Recognition of a YceI-like protein by a minibinder

This site on the lipid/polyisoprenoid-binding YceI-like domain-containing protein poses a mixed chemical problem. Long, basic side chains project from its strands and a helix, while neighbouring loops are rich in glycine and aliphatic residues. A partner must accommodate charge, nonpolar surface and exposed backbone within one patch. The binder here is a 74-residue minibinder.

Target sequence: MTALPNGLTPGTWNIDPNHSEFTFTARHAGVSKVRGNFETIAGTVQVGETLEDSSVTAEAVVDSINTRNAQRDQHLKTSDFFAADQHPKLTFTSTGIKAESGDEFALEGDLTMRGVTKRVTFDSEFNGVATDPNGNQVAGLSAEATVDRKEFGMEFSAVLGGGELLVSDKIKIALDLELTKA

Starting binder sequence: GLEEIDSLEEFKEWFPEVELETVDELFDFVRENFEIEIVEETDEYIDYIVKGADYGNDVWGRFDKETEIFYSYN

All structures and outcomes here come from computed predictions, not from measurements. Each design is made from the best so far, called the parent, and compared with it. All changes are in the binder.

(1) F11A, V30L and Y55F together are predicted to diminish binding. In the parent, Phe11 rests on target Gly30, Val30 grazes the same loop, and Tyr55 hydrogen-bonds to target His75. The changes remove a ring and a hydroxyl that make contacts, but the design cannot be placed reliably on the target, and their effects cannot be separated.

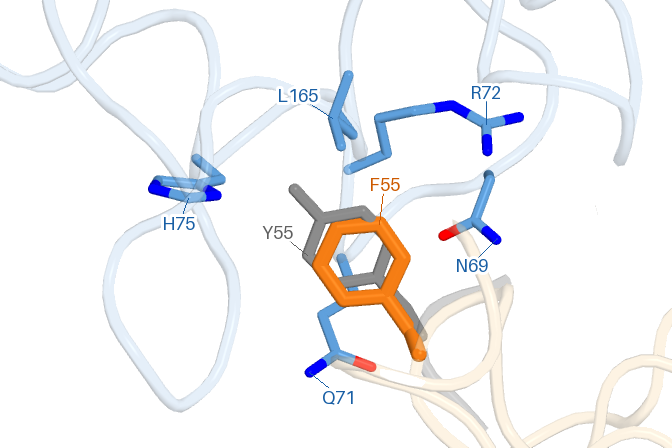
Y55F near target Gln71, Arg72 and His75, with the old side chain gray, the new one orange and target residues blue. Each close-up shows one of several predicted models, with close polar atoms joined by dashes; only those that persist from model to model count as bonds in the text.

(2) W14K is predicted to diminish binding sharply. The parent's Trp14 lies against target Ala26, Arg27, Ser168 and Lys170, whereas the lysine design has no dependable bound arrangement. Losing the broad indole and bringing a positive charge toward basic residues probably both contribute.

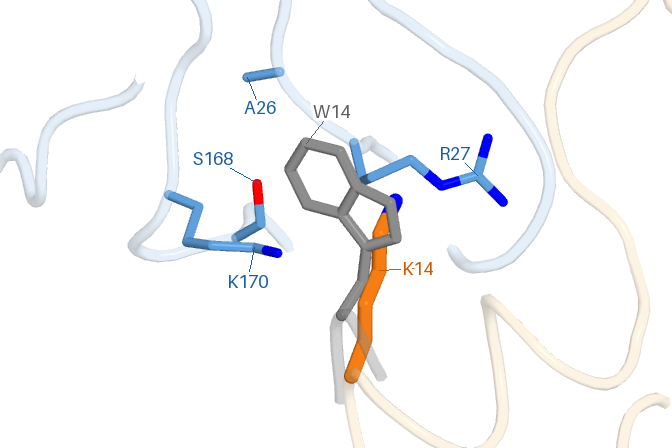
W14K laid onto the parent's pose, beside target Ala26, Arg27, Ser168 and Lys170.

(3) I5L, V30K and D54E are predicted to boost binding greatly, and this design becomes the parent. Leu5 covers target Gly30, Val31 and Ser32, where isoleucine reaches only Ser32. Lys30 replaces a glancing contact with a hydrogen bond to the backbone of target Gly30. Glu54 keeps the salt bridge to target Arg72, trades a hydrogen bond with Asn69 for one with Ser32, and meets Val31. Elsewhere, binder Glu4 gains a backbone hydrogen bond with target Lys33, and binder Glu10 pairs with target Arg27. Better reach toward the target's Gly30 loop may explain the gain, though no single change can be credited.

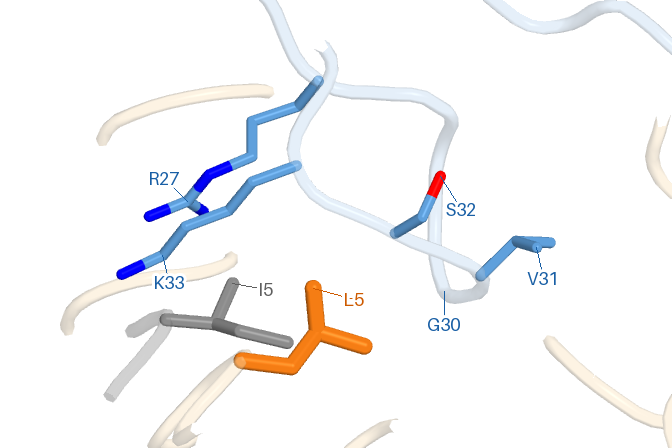
I5L beside target Gly30, Val31 and Ser32.

(4) Combining F29S, E54G and Y55F is predicted to diminish binding severely. The changes remove a ring lying on target Ala29 and Leu166, the carboxylate paired with target Arg72, and the hydroxyl near target His75. No trustworthy complex emerges, so any of these losses could be responsible.

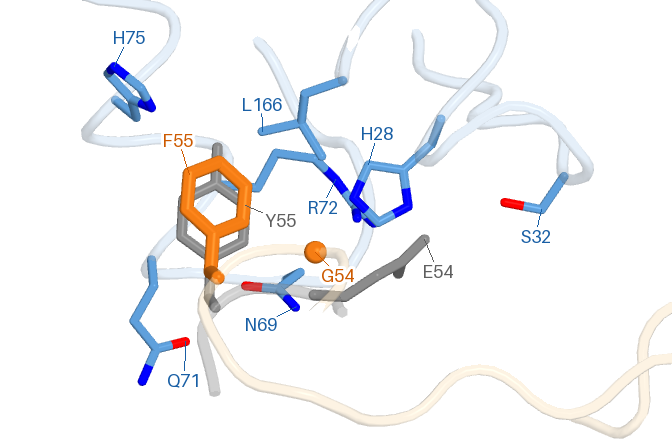
Y55F and E54G near target Ser32, Gln71, Arg72 and His75.

(5) E3R is predicted to diminish binding. Binder Glu3 forms a salt bridge with target Arg35, while arginine finds no lasting partner. A plausible cost is the new positive charge near target Lys33 and Arg35.

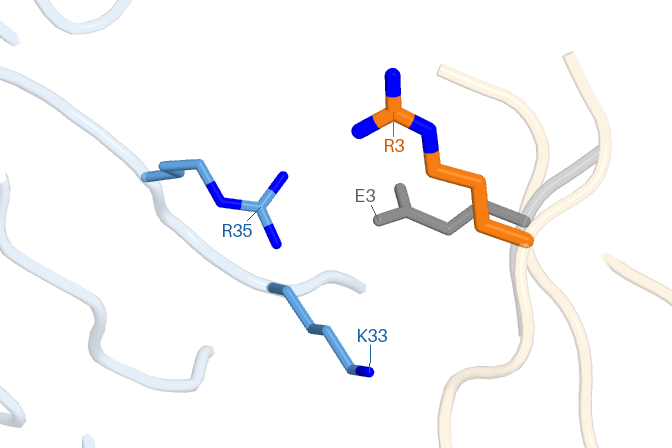
E3R beside target Lys33 and Arg35.

(6) Made together, F34L and E54D are predicted to diminish binding. Leu34 retains the phenylalanine's contact with target Val31 but loses His28. Asp54 still pairs with target Arg72 but no longer meets Val31 or Ser32. Both side chains shrink, and lost reach at either could matter.

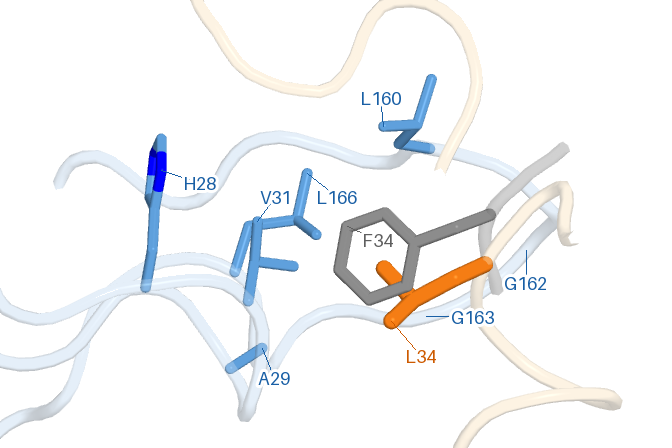
F34L near target His28, Ala29 and Val31.

(7) W14I with Y55W is predicted to diminish binding greatly. Of the target patch covered by the parent's Trp14, isoleucine touches only Arg27. Trp55 stays against target Gln71 and Arg72 and adds Leu165, but gives up the tyrosine's packing and hydrogen bond with His75. The salt bridge from binder Glu10 to target Arg27 also disappears, so the cost may be shared.

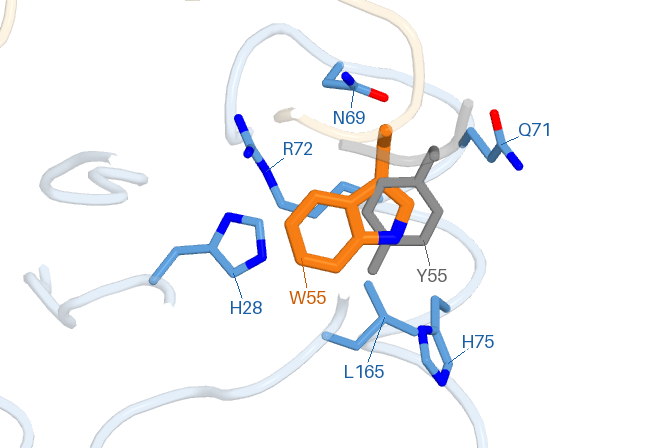
Y55W among target Gln71, Arg72, His75 and Leu165.

(8) E3Y leaves predicted binding about the same and is not kept. Tyrosine gives up the salt bridge to target Arg35, instead lying against Lys33 and hydrogen-bonding to its backbone. Either the new contacts compensate or the salt bridge contributes little.

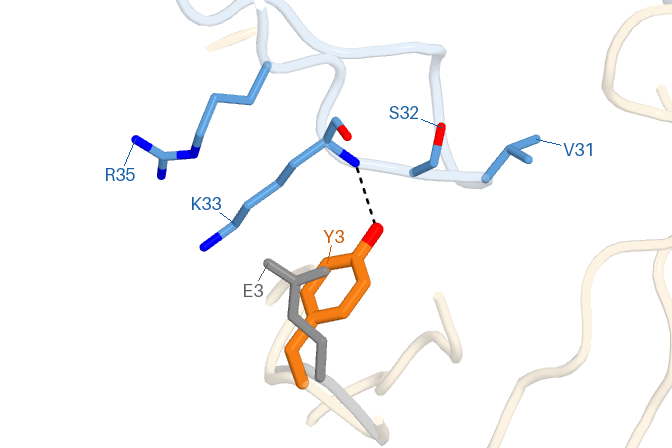
E3Y beside target Lys33 and Arg35.

(9) The pair F15Y and F34L is predicted to diminish binding sharply. Tyr15 adds hydrogen bonds to the target backbone at Arg27, Ala29, Leu166 and Ser168, while Leu34 exchanges target His28 for Gly30. Binder Lys30 loses its hydrogen bond to target Gly30, which suggests a disturbed fit around that loop.

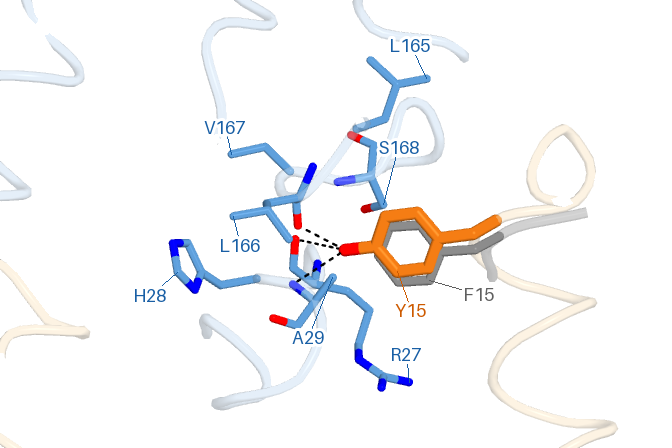
F15Y among target Arg27, Ala29, Leu165, Leu166 and Ser168.

(10) F15Y alone is predicted to diminish binding. Tyrosine makes the same backbone hydrogen bonds but loses the phenylalanine's contact with target Val167. Binder Lys30 and Ala53 also stop resting on target Gly30 and Val31, respectively. Accommodating the hydroxyl and stripping it of water may cost more than its bonds return. The larger decline in design 9 suggests that F34L adds its own penalty.

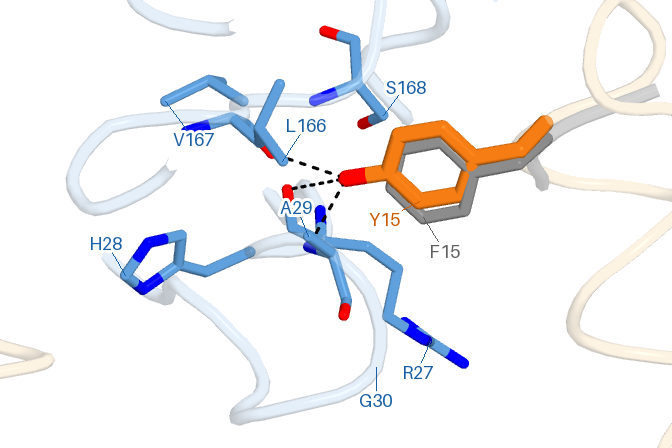
F15Y near target Arg27, Ala29, Val167 and Ser168.

(11) G61Q and S72V are predicted to boost binding, and both pass into the parent. Where glycine has no persistent contact, Gln61 hydrogen-bonds to the backbone of target Gly30 and Val31. Binder residue 72 only brushes the target, whether serine or valine. The contacts point to glutamine, whose amide suits exposed backbone, but neither change is tested alone.

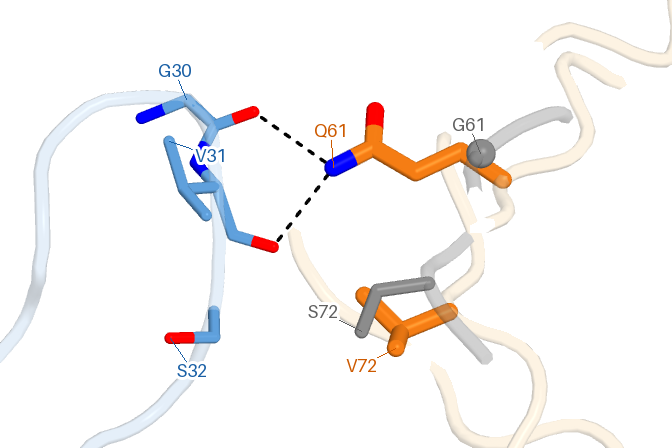
G61Q and S72V beside target Gly30, Val31 and Ser32.

(12) With E32K, predicted binding is essentially unchanged, and the parent stands. Neither side chain at this position in the binder's second helix engages the target steadily, which probably explains why charge reversal is tolerated.

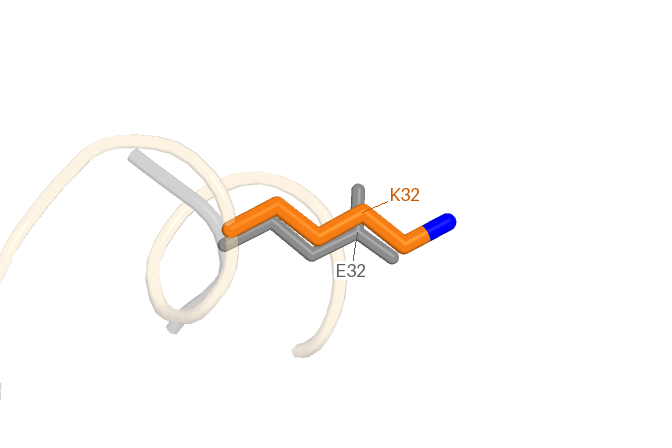
E32K, with no target residue close enough to be drawn.

(13) W14Y and E54D together are predicted to diminish binding greatly. The smaller ring of Tyr14 keeps target Arg27, Ser168 and Lys170 but loses Ala26 and Lys172. Asp54 retains target Arg72 and bonds to Asn69, abandoning His28, Val31 and Ser32. Binder Glu10 also loses its salt bridge. Preserving aromatic character and charge appears insufficient when both side chains get smaller.

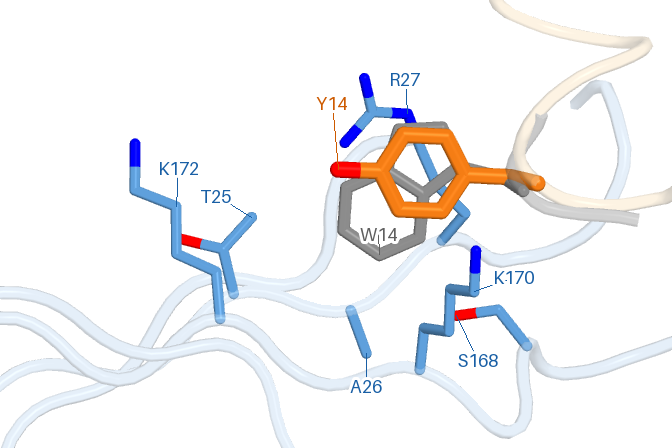
W14Y beside target Ala26, Arg27, Ser168, Lys170 and Lys172.

(14) V39E makes no appreciable difference to predicted binding and is not carried forward. This position in the binder's second strand has no sustained target contact as either valine or glutamate.

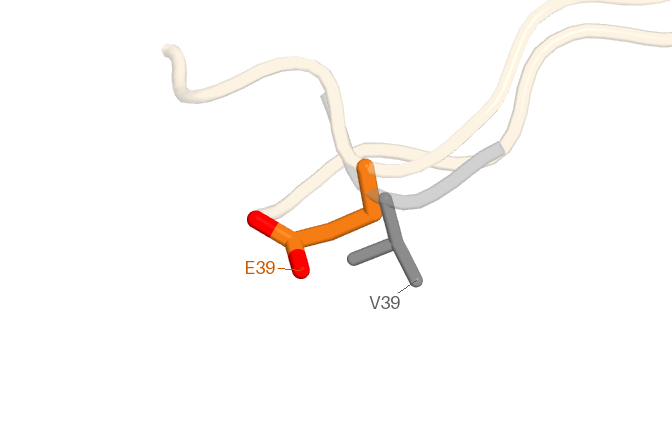
V39E, with no target residue near enough to show.

(15) D6H, F34I and Y55S are predicted to diminish binding severely. In the parent, Asp6 pairs with target Arg27, Phe34 meets target Val31 and Gly163, and Tyr55 lies along the target helix bearing His75. An acid and two rings are replaced at once, and the modelled complex is too uncertain to show which matters most.

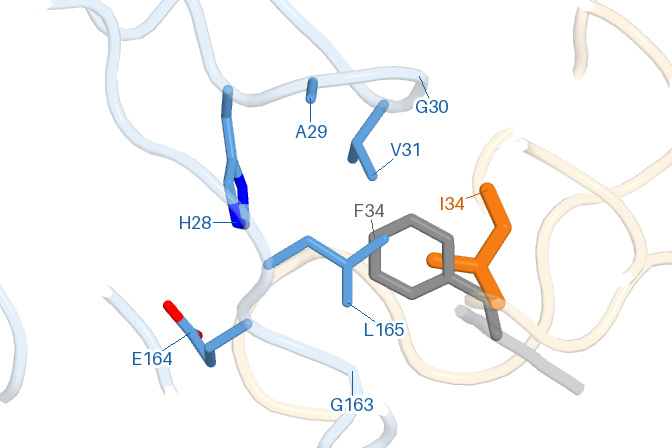
F34I near target Ala29, Val31 and Gly163.

(16) F34Y is predicted to boost binding and joins the parent. The ring keeps target Val31, leaves Gly163 and gains Ala29 and Leu166, while the tyrosine hydrogen-bonds to the backbone of Ala29. In contrast to binder position 15, this position seems able to satisfy a hydroxyl while remaining well packed.

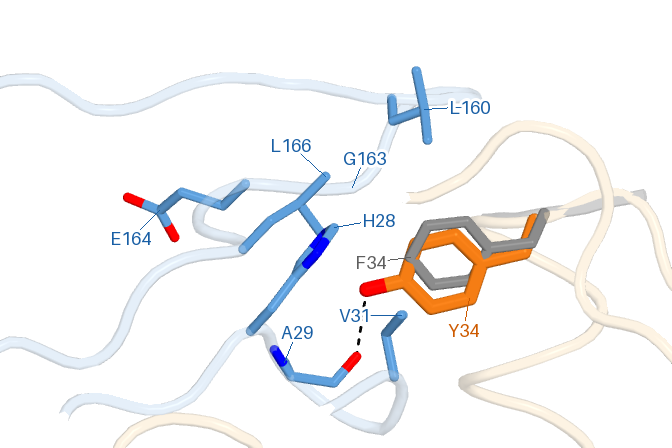
F34Y among target Ala29, Val31, Gly163 and Leu166.

(17) After E3L, predicted binding stays about level, so Glu3 is retained. Leucine loses the salt bridge to target Arg35 and makes no stable contact in its place. That bridge therefore looks dispensable, and the penalty in design 5 more likely reflects the added positive charge.

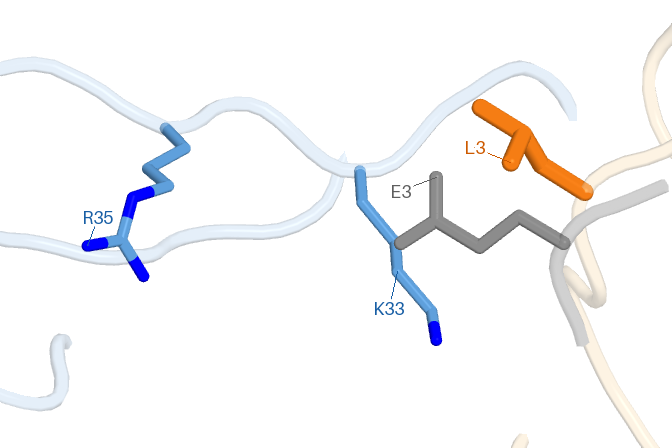
E3L beside target Lys33 and Arg35.

The best overall is design 16, which carries I5L, V30K, F34Y, D54E, G61Q and S72V. Its interface is modelled with confidence, and together these changes are predicted to boost binding greatly over the start.

Final binder sequence: GLEELDSLEEFKEWFPEVELETVDELFDFKRENYEIEIVEETDEYIDYIVKGAEYGNDVWQRFDKETEIFYVYN

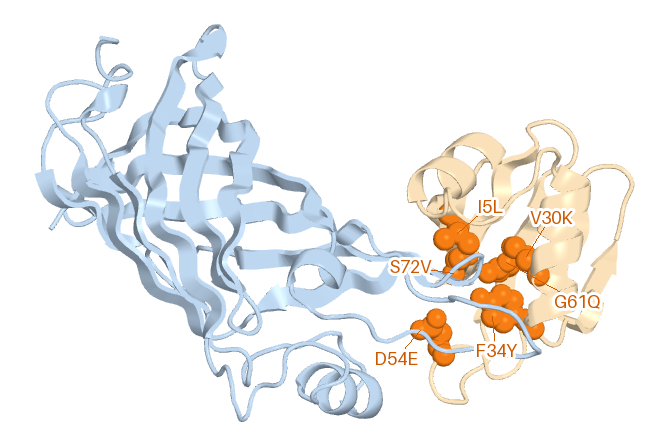
The final complex, with the target pale blue, the binder pale orange and side chains that differ from the start as orange spheres.

The predictions favor a binder that surrounds the target segment from Ala29 to Ser32 with nonpolar packing and well-placed hydrogen bonds. Binder Leu5, Phe11, Phe15 and Phe29 supply packing, while Lys30, Tyr34 and Gln61 reach the target backbone. Beside this core, they favor a broad indole at binder position 14 against target Arg27 and Lys170, a glutamate at 54 long enough to span target Ser32 and Arg72, and a tyrosine at 55 bonding to target His75. Single changes support the choices at positions 14, 15 and 34, whereas the others rest on combined changes and modelled contacts.

The predictions disfavor positive charge at binder positions 3 and 14, a hydroxyl on the ring at 15, and combinations that shrink residues 14, 34 or 54 or replace Tyr55. They are largely indifferent to the neutral residues tried at position 3 and to the charge changes at 32 and 39, which make no steady contact with the target.